Engineer: The target is a transglycosylase SLT domain-containing protein from Gammaproteobacteria.

Target sequence: MVIDISLDDVARGTPVAPMVIEQCVEKAADKLDFDSTLMMAILDVERGKKGTVSYNESNGSFDLGPGQVNTIQFEEYWFKHEYPAVTWQKLKDDVCLNLEVAGRVLKQRLNELKDGQSVWNAVGHYHSKTKKYKLIYLQKVMKAYRIRAEKEGTGFNIVRQ

Starting minibinder: SEEVERQIKVFLNNWLLGDGFYKDYEGSEDEEAAEKKVLDFKREVIKSIVEFYKELGNSKEFLEKVIKEFKENLKEKSFKEFLRLLKRAL

Computed backbone of the complex, before any changes:
Amino acid sequence: MVIDISLDDVARGTPVAPMVIEQCVEKAADKLDFDSTLMMAILDVERGKKGTVSYNESNGSFDLGPGQVNTIQFEEYWFKHEYPAVTWQKLKDDVCLNLEVAGRVLKQRLNELKDGQSVWNAVGHYHSKTKKYKLIYLQKVMKAYRIRAEKEGTGFNIVRQ
Amino acid sequence: SEEVERQIKVFLNNWLLGDGFYKDYEGSEDEEAAEKKVLDFKREVIKSIVEFYKELGNSKEFLEKVIKEFKENLKEKSFKEFLRLLKRAL
């Protein structure tokens, strides 16, 4: 699939009500079998919005919508097979679709974990490959996760790594 | 109660996530910074445990349950660190 996105499409987007984000994430987590608290913690840090288009100078890619789903995913076999009708325009604007695809990316990174790798390796690969950004980013996600898990009484099924 | 037991598992899960955080930085130039961030995170878990303990009226039963659960699920070094930080915070 050829993606016709360019710098002219960069956009800040508009906020989404927290309850809508939560409902979309819970639906995706049920469908794809991942920890919704973990995805919510990632989103607390990513702070993407409906319609956001962010440019990545390092590789010329773009991050789309509330989950900041990268356009490189359009080249992935699983994306082409599971989401063949999804355009980048729809992905940035459709909140629940965006968060489902974001959850699928997270699930992929979790499935790629090898013996001795922590869940934070998967979270880091969701976001960035630089070790410095990964430390700062991961610290923020870990803090957000702790606060959410304690408040909600959730997340205990993710342990044992 | 079921809520107390659920919350103990949440505290344990968060402690284990702190243990896992360090692994991504072992042997890197950021190793010492990661260790400090993990220590800070674990101190926050301990603070949450102590706050919950106080909300339960300084329940000896709660402390015994949390110590037992952590002992059963942590490696020896991590459990010793947990006990050290817990004792200091009490």

Analyst: The structures and binding changes discussed here are all predicted, not measured.

Engineer: The first trial is Phe11Gly, removing a ring in the binder's first helix that rests against target Glu150. How well does this variant bind?

Analyst: Probably better than before, so it becomes the working design. Gly11 makes no steady target contact. Binder Arg6 gains a hydrogen bond to the target's Glu150 backbone, while binder Val10 loses touch with target Gly153, and binder Lys37 loses its hydrogen bond to target Gln139. Removing the bulky ring may let the helix settle more comfortably.

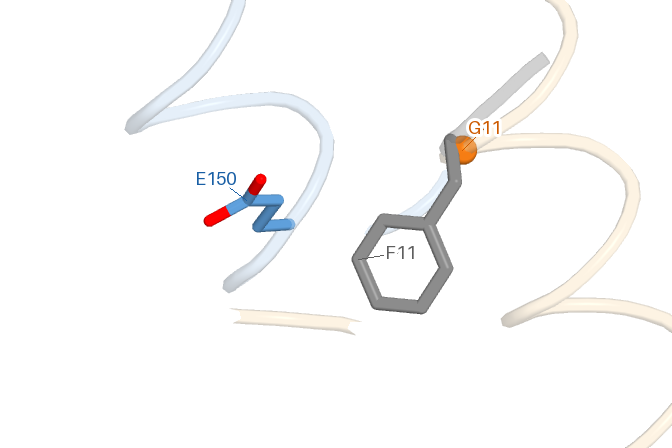
Phe11Gly beside target Glu150, with the old side chain in gray, the new residue in orange and the target in blue. Here and below, any dashes link polar atoms that lie close in one sampled model; only those that persist from model to model count as bonds in the text.

Engineer: In the binder's second helix, Phe41 lies against target Met142 and Arg146. Would Phe41Leu impair recognition?

Analyst: Yes, the prediction is severe impairment, with no reliable bound arrangement. A flat ring may fit against those long side chains better than branched leucine does.

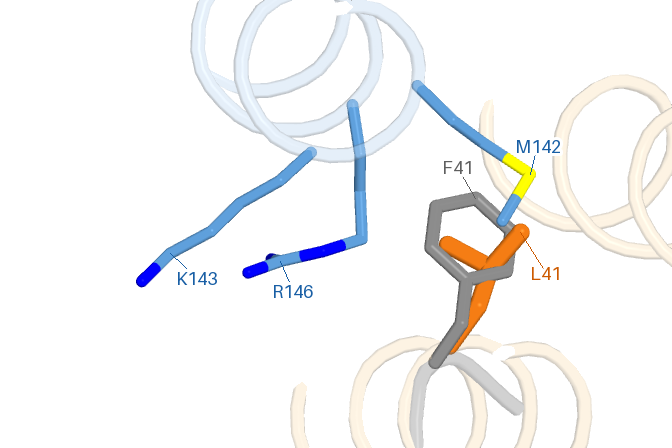
Phe41Leu overlaid on the earlier pose, with target Met142, Lys143 and Arg146.

Engineer: Arg6Asn/Gly18Asp changes the binder's first helix. Arg6 hydrogen-bonds to the target backbone at Ala149 and Glu150 and touches Gly153; binder Gly18 grazes target Met142. True or false: the pair boosts affinity.

Analyst: False; predicted affinity falls sharply, and the binder's placement becomes uncertain. Asparagine may be too short to reach that backbone, or aspartate may sit badly beside nonpolar methionine. The effects cannot be separated.

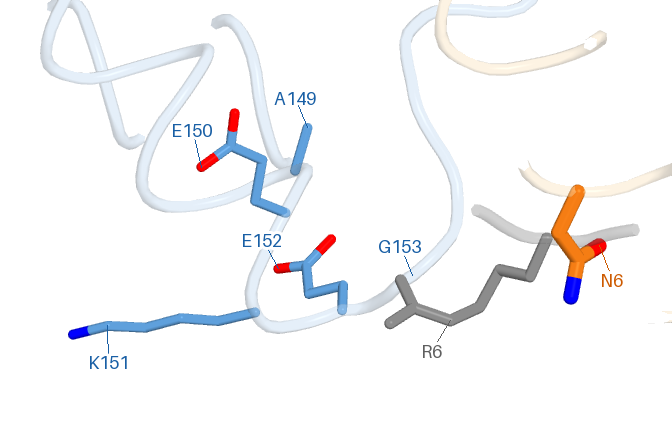
Arg6Asn near the target stretch from Ala149 to Gly153.

Engineer: Binder Asn13, in the first helix, touches target loop residue Asn157. Does Asn13Tyr leave binding close to that of the working design?

Analyst: No, modelled binding deteriorates greatly. The binder adopts a different pose, with Tyr13 against target Phe156. The large ring may not fit beside the loop in the previous arrangement.

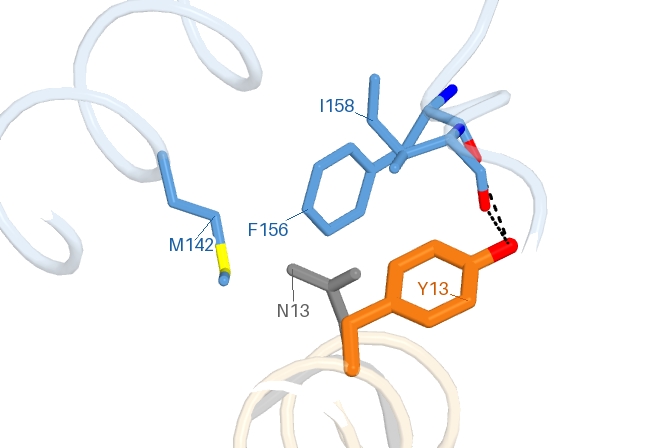
Asn13Tyr with the old binder overlaid on the new pose, near target Met142, Phe156 and Ile158.

Engineer: Arg6Tyr replaces the binder arginine that bonds to the backbone of target Ala149 and Glu150. Does it make a weaker binder?

Analyst: Yes, it is predicted to be much weaker, with no dependable pose. Arginine's flexible reach and multiple hydrogen-bond donors probably suit the end of that target helix better than a rigid ring.

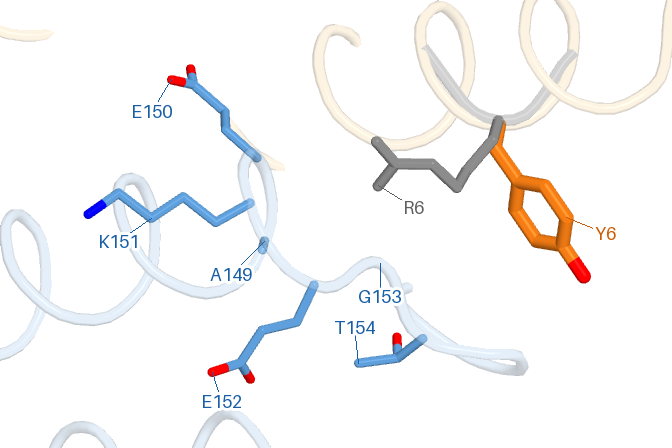
Arg6Tyr overlaid on the earlier pose, beside target Ala149 through Thr154.

Engineer: Asn14, in the binder's first helix, sits against target Arg146. How well does the binder do after Asn14Trp?

Analyst: Probably far less well. No convincing complex emerges, and tryptophan may simply be too large for the space beside the target helix.

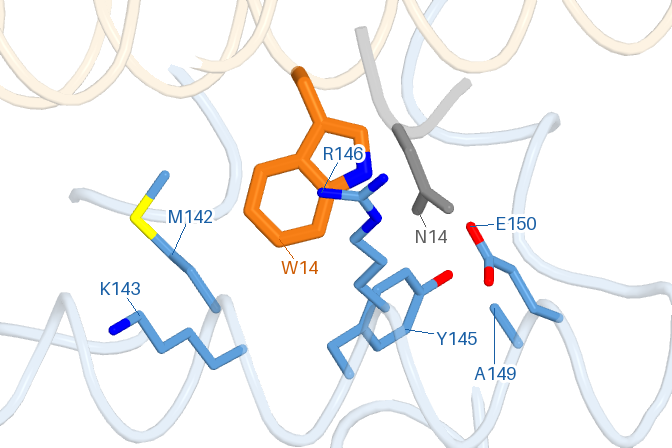
Asn14Trp among target Met142, Tyr145, Arg146 and Ala149.

Engineer: Binder Leu17, also in the first helix, contacts target Trp120, Tyr145 and Val159, and its backbone hydrogen-bonds to Trp120. Is it true that Leu17Trp would impair recognition?

Analyst: True, recognition is expected to suffer badly. The new contacts are uncertain, but leucine seems to fit a hydrophobic hollow that a double ring would overfill.

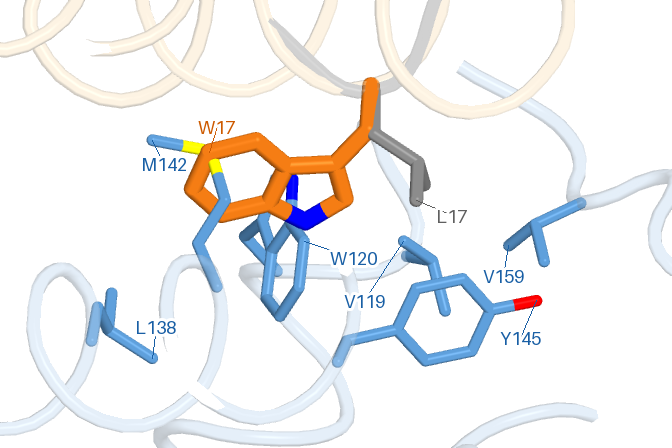
Leu17Trp overlaid on the earlier pose, with target Trp120, Met142, Tyr145 and Val159.

Engineer: Asn13His returns to the binder position next to target Asn157. Would it raise affinity?

Analyst: No, computed affinity drops steeply, and no trustworthy pose appears. Together with the tyrosine result, this suggests that rings suit this loop less well than a small amide.

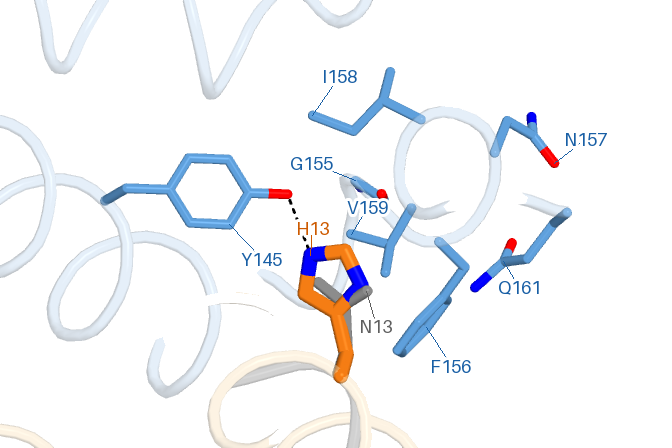
Asn13His near target Tyr145, Phe156, Asn157 and Val159.

Engineer: Asn14Asp puts a negative charge where the binder touches target Arg146. True or false: binding changes very little.

Analyst: False; predicted binding is far worse, without a clear pose. A salt bridge might seem likely, so the contacts do not explain this. Since size barely changes, the neutral amide itself may matter.

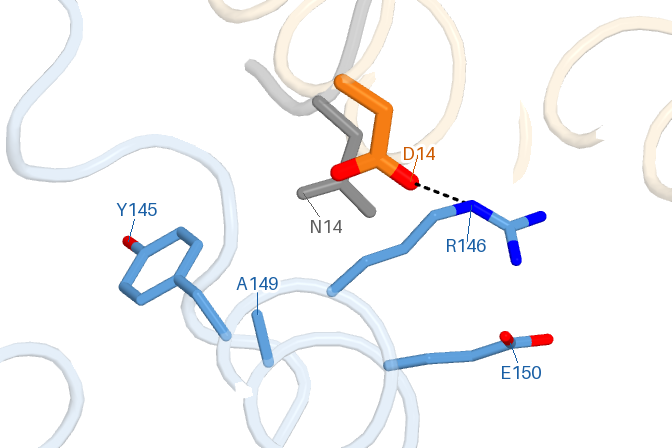
Asn14Asp beside target Tyr145, Arg146, Ala149 and Glu150.

Engineer: Lys23, in the binder's first helix, reaches target loop residue Gly116. Does Lys23Asp weaken binding?

Analyst: Yes, a large loss is predicted, and the docking is unresolved. A short, negative side chain may neither reach the loop nor suit its backbone oxygens.

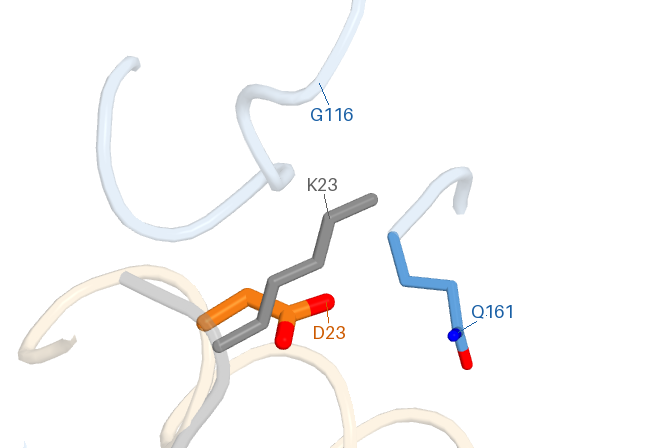
Lys23Asp overlaid on the earlier pose, with target Gly116 and Gln161.

Engineer: Leu17Lys/Ala33Glu replaces the binder leucine against target Trp120, Tyr145 and Val159, plus a second-helix alanine that brushes target Leu135. How well does that bind?

Analyst: Probably much less well, with no reliable placement. Both mutations bring charge to hydrophobic surfaces. Burying lysine is a plausible cost, but neither mutation is tested alone.

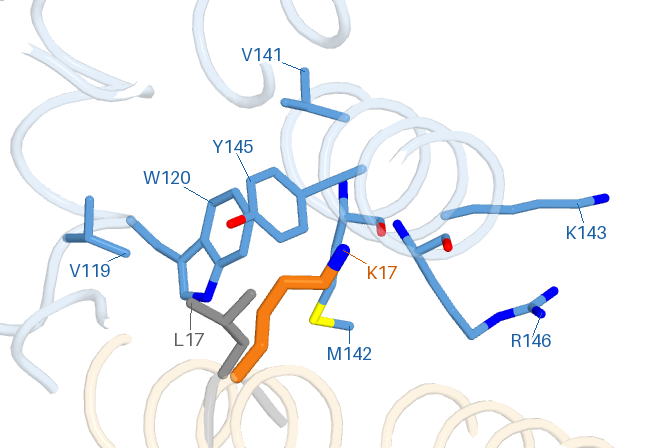
Leu17Lys overlaid on the earlier pose, near target Trp120, Met142 and Tyr145.

Engineer: Binder Asn13 touches target Asn157, and further along the first helix, the backbone of binder Gly20 hydrogen-bonds to target Ser118. Would Asn13Ile/Gly20Asn impair recognition?

Analyst: Yes, heavily, according to the prediction, which offers no firm pose. Isoleucine may fit the loop poorly, or a side chain at position 20 may block the backbone's close approach.

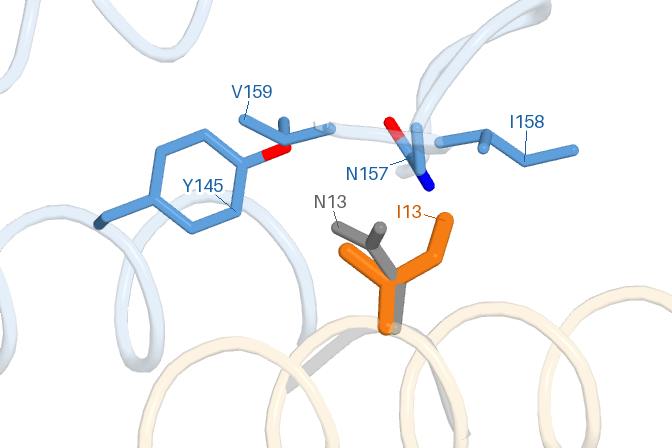
Asn13Ile overlaid on the earlier pose, with target Tyr145 and Asn157 through Val159.

Engineer: Lys37, in the binder's second helix, lies along target Leu135 and Gln139. True or false: Lys37Gln boosts affinity.

Analyst: False; expected affinity goes far down, although Gln37 keeps both neighbors. Binder Asn13, Tyr25 and Asp30 gain contacts with target Phe156, Leu138 and Leu135, respectively, while binder Phe21 loses target Gln139 and binder Lys23 loses target Gly116. These shifts do not readily explain so large a drop.

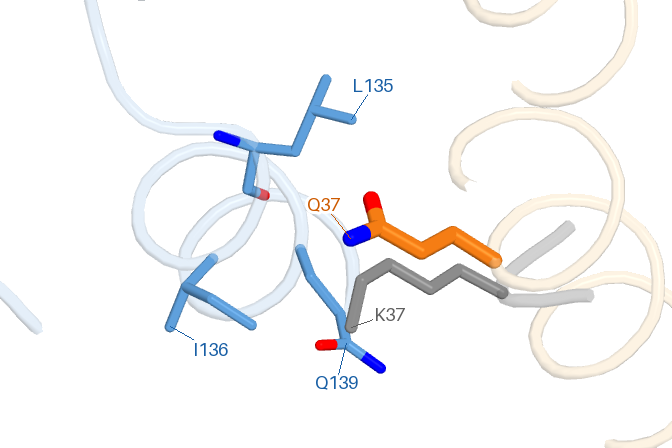
Lys37Gln beside target Leu135, Ile136 and Gln139.

Engineer: Asp24, in the binder's first helix, hydrogen-bonds to the backbone and side chain of target Ser118. Binder Phe41 meets target Met142 and Arg146. Does Asp24Gln/Phe41Ile leave binding nearly unchanged?

Analyst: No, computed binding deteriorates sharply, leaving the pose in doubt. Glutamine could disrupt the serine bonds, and isoleucine, like leucine, lacks a ring. Either or both could be responsible.

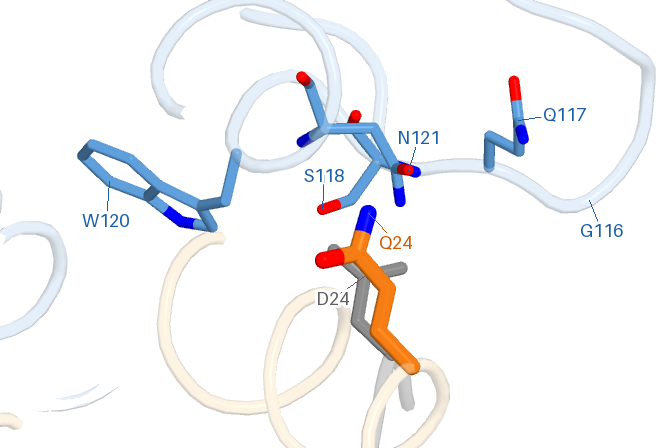
Asp24Gln overlaid on the earlier pose, near target Ser118, Trp120 and Asn121.

Engineer: Phe41His changes that same binder contact with target Met142 and Arg146. Is the result a weaker binder?

Analyst: No, it is predicted to be stronger, and the mutation joins Phe11Gly in the working design. His41 touches the same two residues. It keeps a flat ring, and its greater polarity may better suit the neighboring arginine.

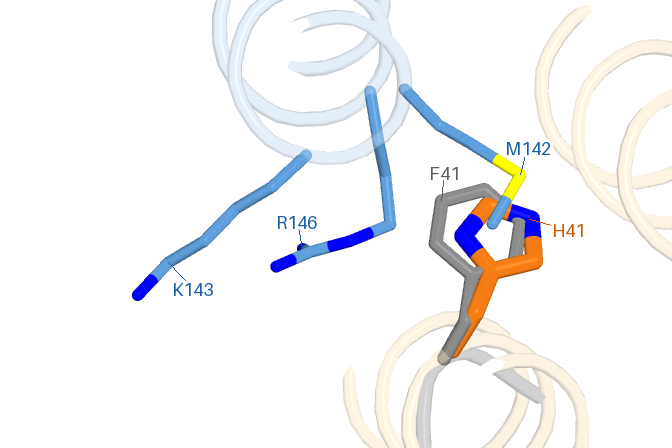
Phe41His with target Met142, Lys143 and Arg146.

Engineer: Binder Lys23 now only grazes target Gly116, while binder Lys37 rests on target Leu135 and Gln139. How is binding after Lys23Arg/Lys37Ile?

Analyst: Probably better, and both enter the working design. Arg23 hydrogen-bonds to the target's Gly116 backbone, and Ile37 keeps the lysine's neighbors. Binder Leu16 and Leu17 lose contacts with target Val159 and Ile158, respectively. Arginine's reach or isoleucine's nonpolar surface could help, but neither can take the credit alone.

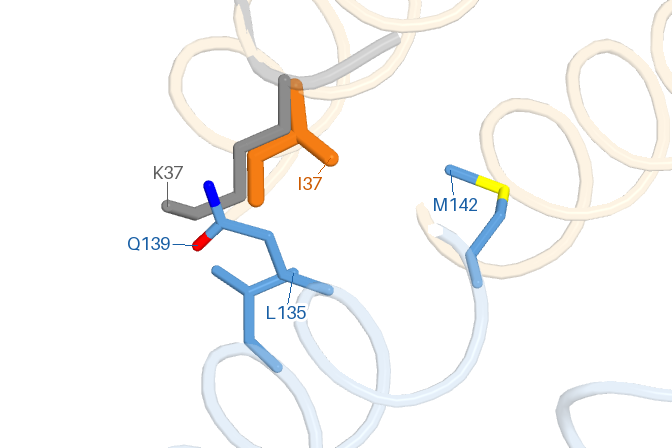
Lys37Ile beside target Leu135, Gln139 and Met142.

Engineer: Phe21, in the binder's first helix, spans target Trp120, Leu135, Leu138, Gln139 and Met142. Binder His41 touches target Met142 and Arg146. Would Phe21Leu/His41Phe impair recognition?

Analyst: No, predicted recognition stays about level, and the working design is unchanged. Leu21 retains target Trp120, Leu135 and Met142, and Phe41 keeps both partners. Binder Arg6 gains contact with target Gly153, and binder Ala34 with target Leu135. Leucine may cover enough of the hydrophobic patch, though the two mutations could also offset each other.

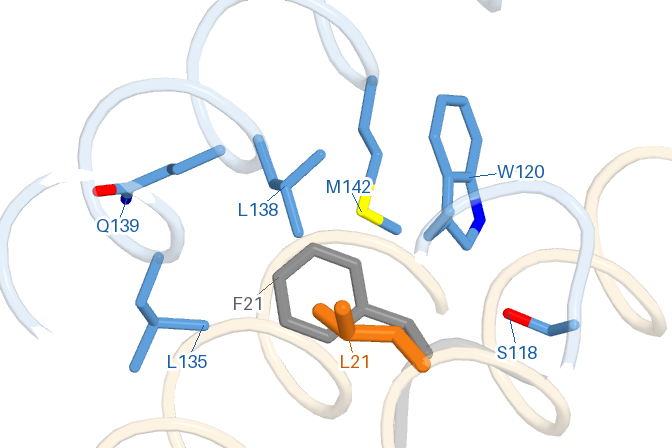
Phe21Leu among target Trp120, Leu135, Leu138, Gln139 and Met142.

Engineer: Which design is best overall?

Analyst: The one carrying Phe11Gly/Lys23Arg/Lys37Ile/Phe41His, predicted to bind far better than the start, with a confidently modelled interface.

Its sequence: SEEVERQIKVGLNNWLLGDGFYRDYEGSEDEEAAEKIVLDHKREVIKSIVEFYKELGNSKEFLEKVIKEFKENLKEKSFKEFLRLLKRAL

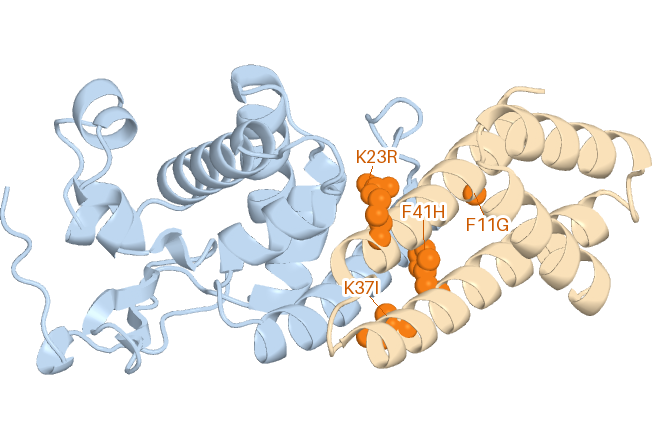
The whole final complex, with the target pale blue, the binder pale orange and side chains that differ from the start as orange spheres.

Engineer: What does this target want from a binder?

Analyst: The predictions favor a hydrophobic center, with binder Leu17 against target Trp120, Tyr145 and Val159, and binder Phe21, Tyr25 and Ile37 around target Leu135. Leucine at 21 is tolerated alongside His41Phe. Binder position 41 favors a flat ring, particularly histidine, against target Met142 and Arg146, while binder Glu44 forms a salt bridge with that arginine.

Around this center, they favor hydrogen bonds to the target backbone: from binder Arg6 to Glu150, binder Arg23 to Gly116, and binder Gly20 and Asp24 to Ser118. On the binder, glycine is preferred to phenylalanine at 11, and asparagine does best among the residues tried at 13 and 14.

They argue against rings at binder position 13, tryptophan at 14 or 17, aspartate at 14 or 23, tyrosine at 6, glutamine at 37 and leucine at 41. Charge at 17, 18 or 33 and a side chain at 20 also look risky, though that evidence comes only from paired mutations.